# A nanobody against a DUF547 domain-containing protein

The target is a DUF547 domain-containing protein from Flavobacteriaceae.

Target sequence: MQRITAVLVFIFFVSATPHPISYGKLPDERLEQQVPLDHSAWDLLLKKHVDAAGNVAYKQFAADSLALAQYLSFLTKNAPLESWTKQEKLAYYINLYNAATVKLILDHYPLKSIKDLKSPWGHKIVPLGKDTISLGHLEHRILRKMDDPRIHFAINCASYSCPKLLNEAFISSTIDTQLDKAARGFINDPSRNQLSGPEVSLSQIFKWYKKDFTKNGSLTAYINRYSTKVLSSDTKISYLKYNWALNEKQ

Starting nanobody, numbered sequentially along the chain: EVQLVESGGGLVQPGRSLTLSCAASGFTIRYKLMGWYRQAPGKQRELVAAIGGIGEDYADSVKGRFTISRDNAKNSIYLQMNSLRPEDTALYYCARILFLGIYSDYNYWGQGTQVTVSS

Predicted starting complex, target first:
Amino acid sequence: MQRITAVLVFIFFVSATPHPISYGKLPDERLEQQVPLDHSAWDLLLKKHVDAAGNVAYKQFAADSLALAQYLSFLTKNAPLESWTKQEKLAYYINLYNAATVKLILDHYPLKSIKDLKSPWGHKIVPLGKDTISLGHLEHRILRKMDDPRIHFAINCASYSCPKLLNEAFISSTIDTQLDKAARGFINDPSRNQLSGPEVSLSQIFKWYKKDFTKNGSLTAYINRYSTKVLSSDTKISYLKYNWALNEKQ
Amino acid sequence: EVQLVESGGGLVQPGRSLTLSCAASGFTIRYKLMGWYRQAPGKQRELVAAIGGIGEDYADSVKGRFTISRDNAKNSIYLQMNSLRPEDTALYYCARILFLGIYSDYNYWGQGTQVTVSS
Repeated sequence: MQRITAVLVFIFFVSATPHPISYGKLPDERLEQQVPLDHSAWDLLLKKHVDAAGNVAYKQFAADSLALAQYLSFLTKNAPLESWTKQEKLAYYINLYNAATVKLILDHYPLKSIKDLKSPWGHKIVPLGKDTISLGHLEHRILRKMDDPRIHFAINCASYSCPKLLNEAFISSTIDTQLDKAARGFINDPSRNQLSGPEVSLSQIFKWYKKDFTKNGSLTAYINRYSTKVLSSDTKISYLKYNWALNEKQ
Repeated sequence: EVQLVESGGGLVQPGRSLTLSCAASGFTIRYKLMGWYRQAPGKQRELVAAIGGIGEDYADSVKGRFTISRDNAKNSIYLQMNSLRPEDTALYYCARILFLGIYSDYNYWGQGTQVTVSS
């Protein structure tokens, strides 16, 4: 049972423990969720349709619209519980954001930019448990409240200037390493940030979410955690134009 | 502007077959996730079958008896229902599926076509 086997919930489980416990039947068909959740269906779709540079083959991905919808339905049925670890919640919500964003693009494909959609971050298109929320809600009221600025390098807005959509799912057991890799990859990408010289040009992401990156120090101090080039404390900063064109493999 | 128009419902005896059709307008169904849901009196609307660009999915209760298909040239989907049983009695809805599952107001819905299976 649990304890013996974990029963379970009262208990269930299976077992060969030294303490026999009554294993009367479980009347509640909702046993505790399997944690960590299995994100392999999303991982397979990412590996199939997203290249190493983060470009997405949206036309080909559209053929797998059923598999994507099945993954999103799986997430809806397995919403996070308060008992989940921070790592489990981060993996869930980042994968949900990225899968829902891909689905939004596929539902309106062909599309030149996510900005061509009416209120793409405001419409309630993300099912979560009993509710349906917007991408904006998921980003600003859930992910940003989890006190980990690295999420800004992991969530993808379907645009060239976004952080790359990784061709692997985020997994709770490896998510800290995956988030550090995403931060290093984004910060040191010369197409997103120009770090050479006494003046640097940064992605708009550092402007839009500056409060998240400067909670515990300066922006340059945050960037120096990941950058291959050390920025001085008096570095002049400007911000690059953001390219909203679809992150599409051509 | 999106419209889904079902047809082909009716009264049939148990063990017989029926084909439902759904014509879509206002969008192209190619590569879109489409499907059939049904709602019996007093019950929630439930997924019967879904079809993507690749792949099909069926409720366990209809596997082996029902077949969903699409015709992209006619912008239509179909549900072939064989070996019908009284528990298949329901209002059948065509859907452009945005959220796969029991029910979502965000899916695009037709008005439904009644299927009644009784002796």

All structures and binding outcomes here come from computation rather than measurement.

## CDR2 and the neighbouring loops

Problem 1. The starting design is the first parent. What follows from mutating its alanine 50 to serine, in CDR2?

Solution. Predicted binding is about the same, and the parent stays. Ala50 only grazes target Leu66, and Ser50 has no lasting partner, so little contact is at stake, although the nanobody docks differently.

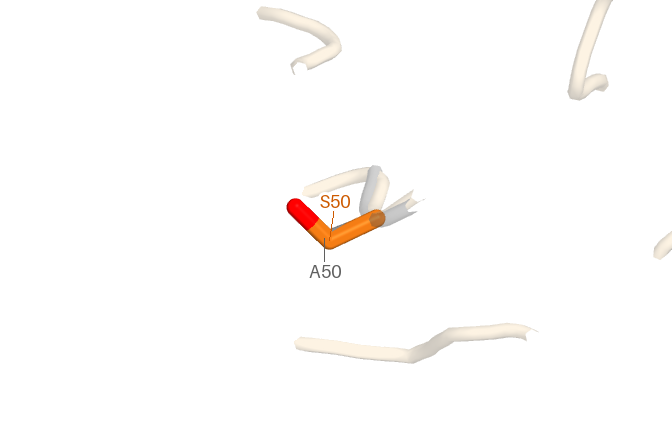
Alanine 50 to serine, with the parent overlaid on the new pose, the old side chain gray and the new one orange; target residues, blue in other close-ups, are too distant to appear. Each close-up shows one of several predicted models, with close polar atoms joined by dashes; the text goes by what most predictions agree on, which may be fewer bonds.

Problem 2. How does reversing a CDR2 charge, aspartate 57 to arginine, affect the complex?

Solution. It is expected neither to help nor to hurt, and is not kept. Asp57 rests against target Leu66 and hydrogen-bonds to target Gln70, whereas Arg57 meets target Pro27 in a different pose. The new arrangement may offset the loss of the old contacts.

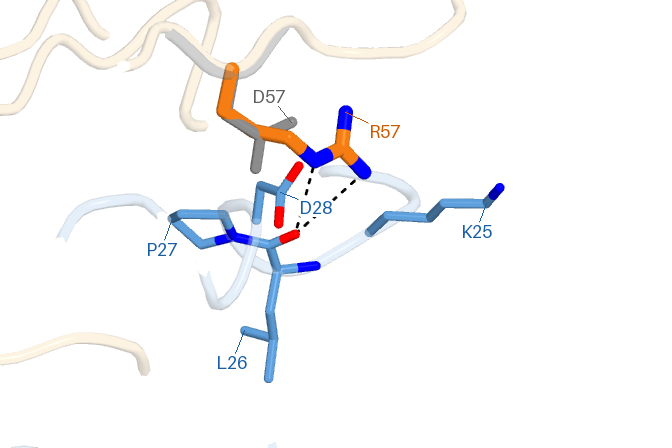
Aspartate 57 to arginine, with the parent overlaid on the new pose, near target Leu26, Pro27 and Asp28.

Problem 3. This trial pairs leucine 33 to phenylalanine in CDR1 with leucine 98 to tyrosine in CDR3. What happens?

Solution. The pair is predicted to destabilize the complex severely and is dropped. In the parent, Leu33 touches target Leu66, while Leu98 lies against target Asp107 and hydrogen-bonds through its backbone to target Lys103. The variant cannot be placed reliably. The rings may be too bulky, but this trial cannot separate their effects.

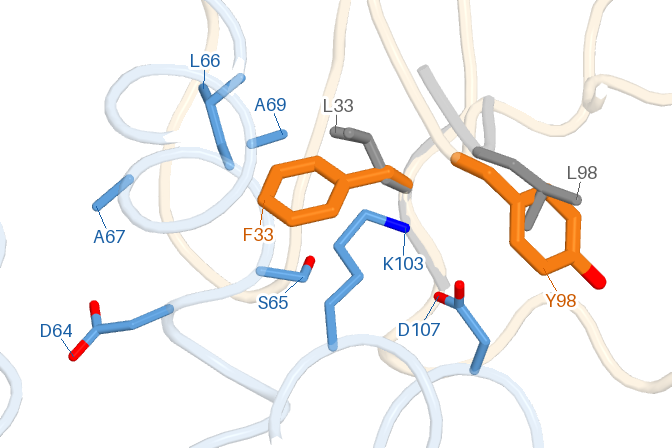
Leucine 33 to phenylalanine and leucine 98 to tyrosine, overlaid on the parent's pose near target Leu66, Lys103 and Asp107.

Problem 4. What about alanine 50 to arginine with isoleucine 54 to tyrosine, both in CDR2?

Solution. Together they are expected to hurt greatly, so the parent stands. Ala50 sits at the edge of target Leu66, and Ile54 leans on target Ala63, their backbones hydrogen-bonded. With both enlarged, no convincing binding mode emerges, perhaps because one or both crowd the target's helical surface.

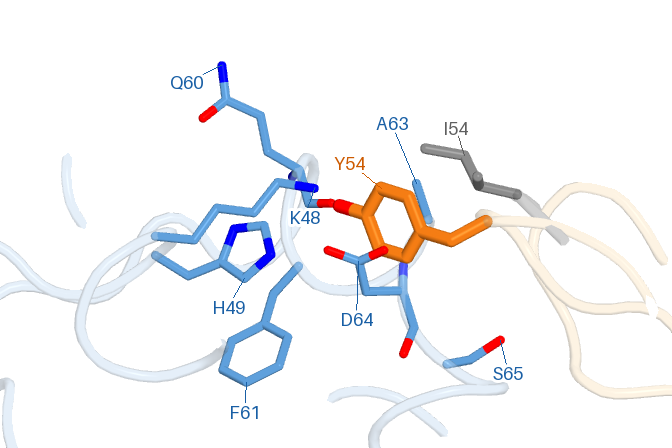
Isoleucine 54 to tyrosine, overlaid on the parent's pose near target Gln60, Ala63 and Asp64.

## Side chains of CDR3 and CDR1

Problem 5. In CDR3, tyrosine 103 to phenylalanine removes a single hydroxyl. Does it matter?

Solution. The mutation is predicted to stabilize the complex greatly, and this variant becomes the parent. Tyr103 has no consistent contact, but in a shifted pose Phe103 nestles against target Thr76, Pro127, Lys130, Asp131 and Thr132. A plain ring can probably settle on their nonpolar parts without the cost of burying a hydroxyl.

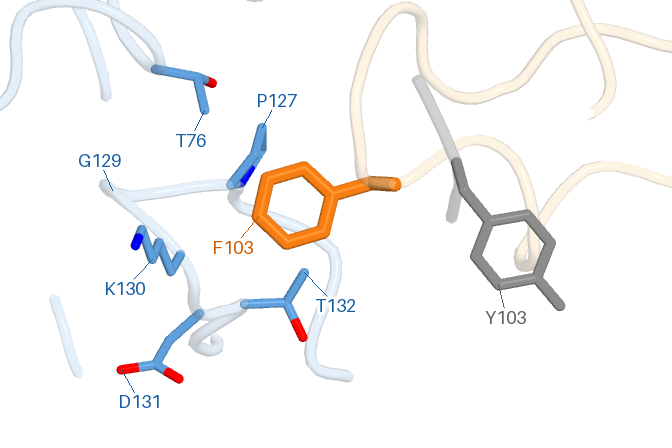
Tyrosine 103 to phenylalanine, with target Thr76, Pro127 and Gly129 through Thr132.

Problem 6. With Phe103 in the parent, how does leucine 33 to phenylalanine fare alone?

Solution. It is expected to hurt badly and is discarded. Leu33 fits against target Leu66, while Phe33 ends up on target Phe10 and Phe74 in another docking arrangement. Both side chains are hydrophobic, so size and shape seem to matter at the original site.

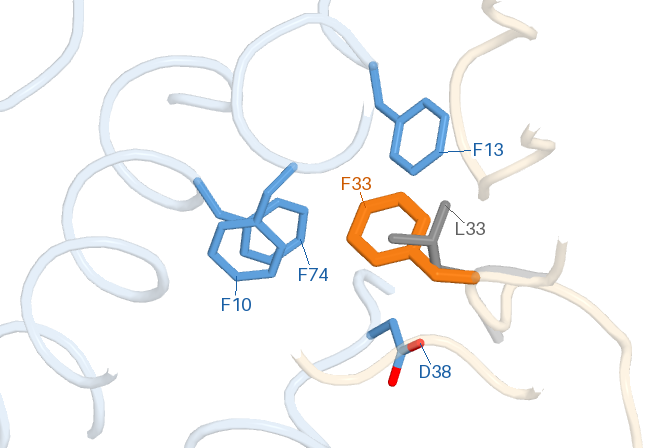
Leucine 33 to phenylalanine, with the parent overlaid on the new pose, near target Phe10, Phe13 and Phe74.

Problem 7. What is the effect of tyrosine 31 to glutamate, also in CDR1?

Solution. Strong destabilization is predicted, and the parent stays. Tyr31 lies against target Lys59, Ala62 and Tyr109; with Glu31, the nanobody's placement becomes uncertain. A short, charged side chain apparently cannot replace the broad ring, even with a target lysine nearby.

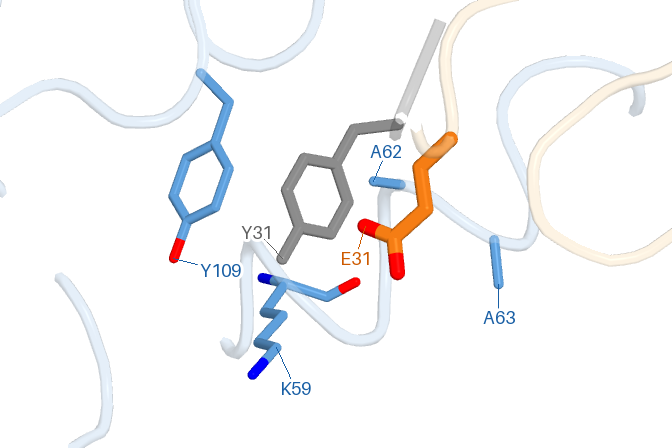
Tyrosine 31 to glutamate, overlaid on the parent's pose near target Lys59, Ala62 and Tyr109.

Problem 8. Near the base of CDR3, what does arginine 96 to serine do?

Solution. This mutation is expected to hurt and is not carried forward. Arg96 donates a hydrogen bond to the backbone of target Asp107. Ser96 keeps no regular contact, presumably because it is too short to span the gap.

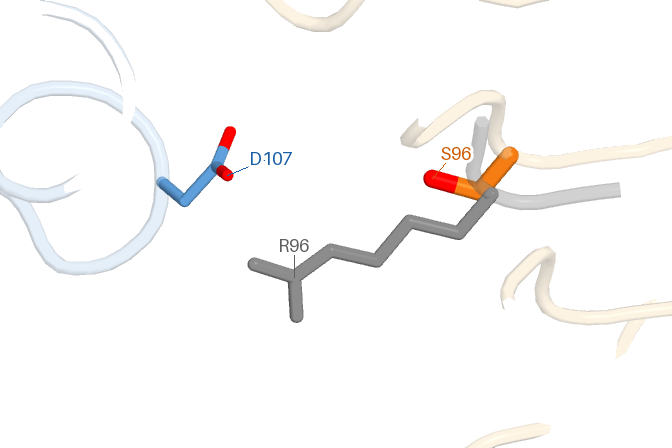
Arginine 96 to serine, with target Asp107.

## The CDR2 turn

Problem 9. How does the nanobody respond to glycine 52 to asparagine?

Solution. The complex is predicted to be much less stable, so the parent remains. Gly52 just brushes target Ala63, Ser65 and Leu66, and the Asn52 variant finds no dependable pose. The loop may run too close to the target to accommodate an amide side chain.

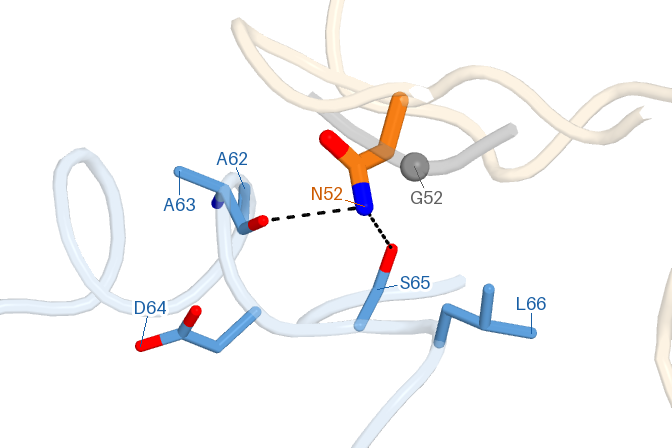
Glycine 52 to asparagine, with target Ala62 through Leu66.

Problem 10. Next door, glycine 53 to alanine adds one methyl group. What is the result?

Solution. It is expected to hurt greatly and is set aside. Gly53 forms a backbone-to-backbone hydrogen bond with target Ala63, whereas Ala53 merely presses against that residue. Binder Ile54 loses its own backbone bond there, although binder Ala50 gains contact with target Leu66. The methyl may keep the two backbones from pairing.

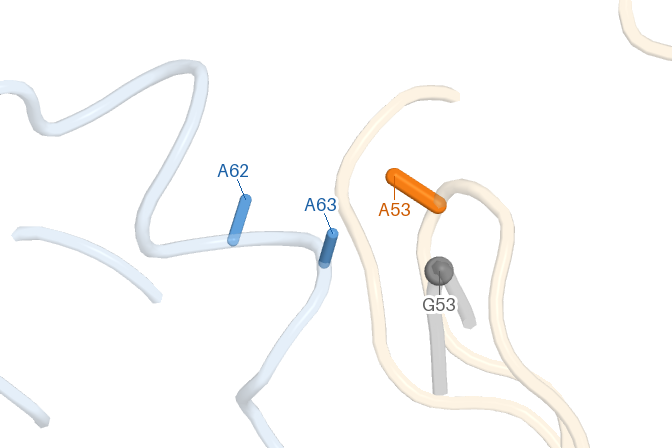
Glycine 53 to alanine, with target Ala62 and Ala63.

## The CDR3 loop

Problem 11. What comes of combining leucine 100 to tyrosine with phenylalanine 103 to lysine in CDR3?

Solution. Predicted stability is essentially unchanged, and the parent is retained. Tyr100 keeps the contacts of Leu100 with target Ala69 and Gln70, touches target Leu66, and bonds through its backbone to target Ser73. Lys103 still meets target Pro127 but trades the ring's wider packing for hydrogen bonds to the backbone of target Gly129, Lys130 and Asp131.

Elsewhere, binder Arg96 loses its bond to target Asp107, and binder Gly53 switches from target Ala63 to Ser65. Gains and losses may cancel, and neither mutation can be judged alone.

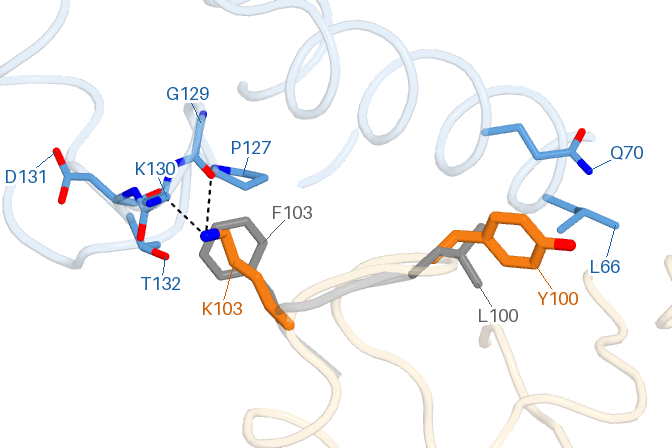
Leucine 100 to tyrosine and phenylalanine 103 to lysine, with target Leu66, Gln70, Pro127 and Gly129 through Thr132.

Problem 12. Phenylalanine 103 to isoleucine keeps this binder position hydrophobic. How does it compare?

Solution. It is predicted to destabilize the complex sharply, so Phe103 stays. The ring spans target Thr76, Pro127 and Lys130 through Thr132, while Ile103 holds on to none of them. The pose shifts and binder Tyr106 engages target Lys124, evidently without compensating. A branched side chain probably lacks the reach this patch requires.

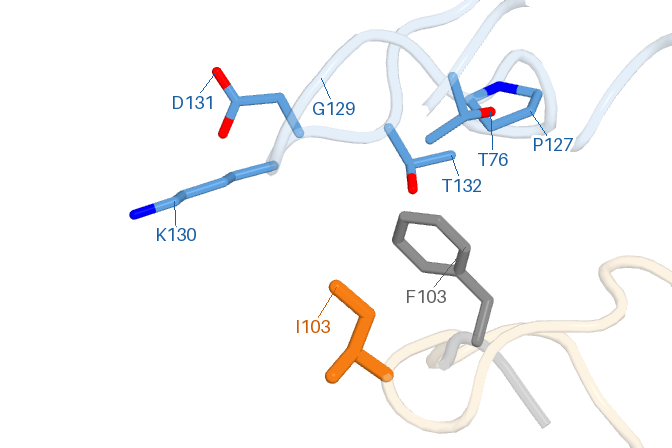
Phenylalanine 103 to isoleucine, with target Thr76, Pro127 and Gly129 through Thr132.

Problem 13. What happens with arginine 96 to threonine in the same loop?

Solution. The mutation is expected to hurt severely and is dropped. Unlike Arg96, Thr96 does not bond to target Asp107, again suggesting that length matters. As the pose shifts, binder Ile97 and Leu98 gain contacts with target Lys103, but binder Gly53 loses its bond to target Ala63 and binder Phe103 leaves target Thr76.

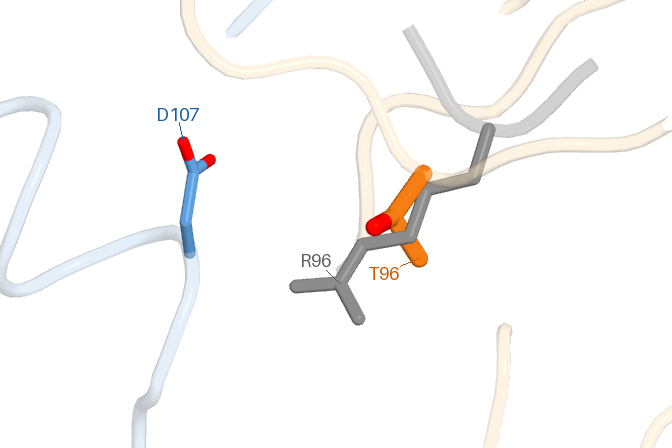
Arginine 96 to threonine, with target Asp107.

## CDR2 and the flank of CDR3

Problem 14. Isoleucine 54 to glycine removes a CDR2 side chain altogether. What follows?

Solution. This is expected to help, and the variant becomes the parent. Ile54 touches and backbone-bonds to target Ala63, which Gly54 only skims. In the adjusted pose, binder Gly53 moves its backbone bond to target Ala62, binder Leu33 reaches target Ser65, and binder Asp57 exchanges its bond to target Gln70 for packing against Leu66. A more flexible turn may let neighbouring residues sit better.

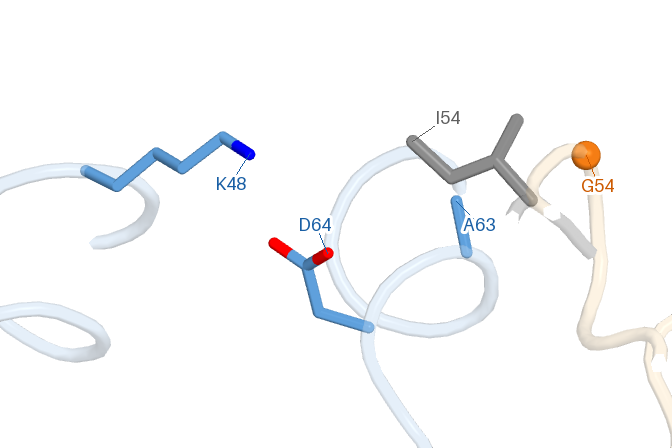
Isoleucine 54 to glycine, with target Lys48, Ala63 and Asp64.

Problem 15. Further along CDR2, how does alanine 59 to tyrosine fare?

Solution. No real change in binding is predicted, so the parent stays. Ala59 has no settled partner, while Tyr59 reaches target Leu66. The pose shifts, however, and binder Asp57 leaves that leucine and approaches target Asp64. Repulsion between the two acids may cancel the added packing.

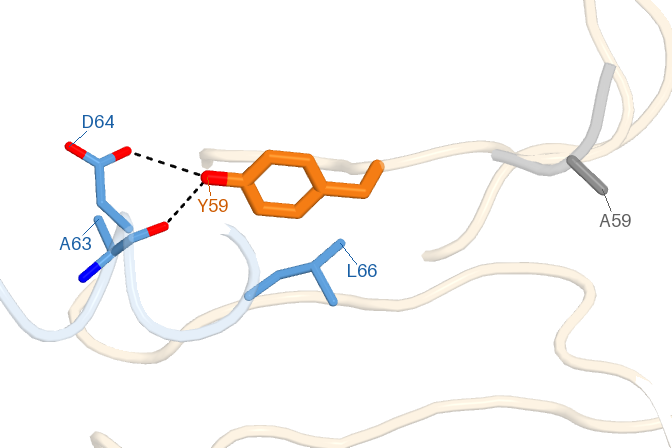
Alanine 59 to tyrosine, with the parent overlaid on the new pose, near target Ala63, Asp64 and Leu66.

Problem 16. With Gly54 in the parent, what does glycine 53 to serine do?

Solution. It is predicted to destabilize the complex and is not kept. Ser53 touches target Ala62 and bonds to the backbone of target Ala63, but the backbone pairing of Gly53 with target Ala62 disappears. Binder Leu100 also loses contact with target Leu66. As with alanine, a side chain here seems to disturb the close fit between backbones.

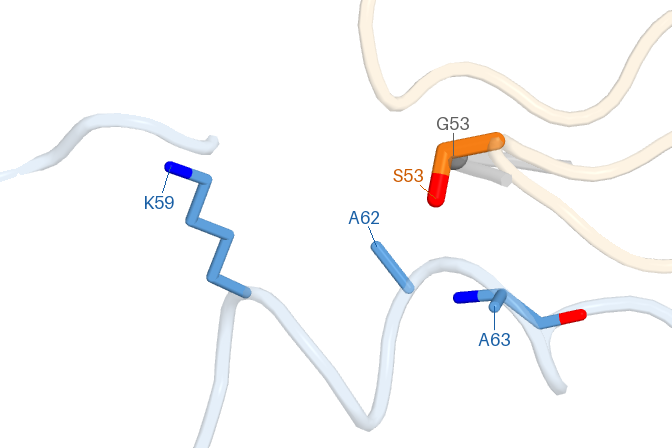
Glycine 53 to serine, with target Lys59, Ala62 and Ala63.

Problem 17. This trial joins glycine 52 to serine in CDR2 with tyrosine 106 to lysine in CDR3. What is the outcome?

Solution. The pair is predicted to stabilize the complex, and both are kept. Where Gly52 makes only glancing contact, Ser52 rests on target Ala63 and hydrogen-bonds to its backbone. Tyr106 has no persistent contact in the parent, whereas Lys106 meets target Thr132, as binder Phe99 now does too. Serine may fit where asparagine is too large, but either mutation or both could supply the gain.

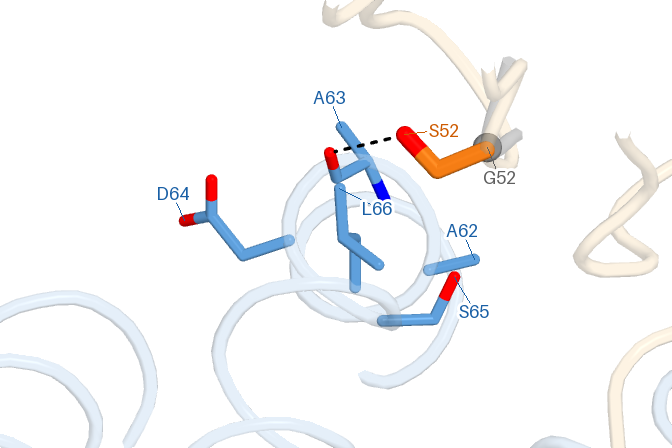
Glycine 52 to serine, with target Ala62 through Leu66.

## The whole interface

The best design overall carries tyrosine 103 to phenylalanine, isoleucine 54 to glycine, glycine 52 to serine and tyrosine 106 to lysine. It is predicted to bind far better than the start, with a confidently modelled interface.

Final sequence: EVQLVESGGGLVQPGRSLTLSCAASGFTIRYKLMGWYRQAPGKQRELVAAISGGGEDYADSVKGRFTISRDNAKNSIYLQMNSLRPEDTALYYCARILFLGIFSDKNYWGQGTQVTVSS

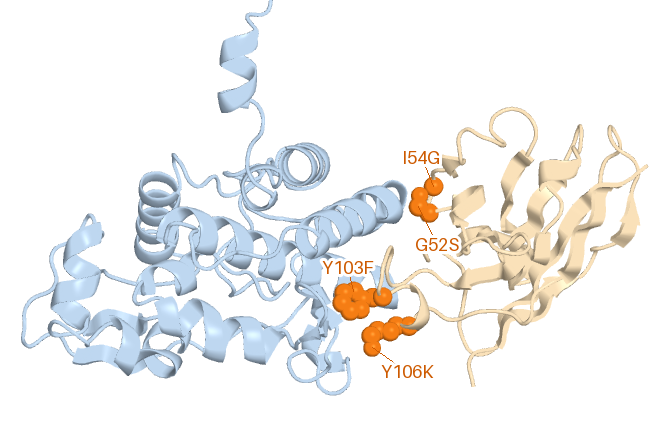
The final complex, with the target pale blue, the binder pale orange and the side chains that differ from the start as orange spheres.

Along the target's helical surface from Lys59 to Gln70, the predictions favor a compact CDR2 turn, with glycine at binder positions 53 and 54 and a small residue at 52. Serine is favored there in combination with binder Lys106. In CDR1, they favor the ring of Tyr31 against target Lys59 and Tyr109, and the moderate bulk of Leu33 against target Leu66.

In CDR3, they favor the long side chain of Arg96 reaching the backbone of target Asp107, and Phe103 covering the patch around target Pro127. Between them, binder Leu98, Phe99 and Leu100 supply nonpolar packing. Lysine at binder position 103 is tolerated alongside Tyr100, with no net gain.

The binder substitutions that the predictions advise against are glutamate at 31, phenylalanine at 33, asparagine at 52, even a small side chain at 53, short residues at 96, and tyrosine or isoleucine at 103.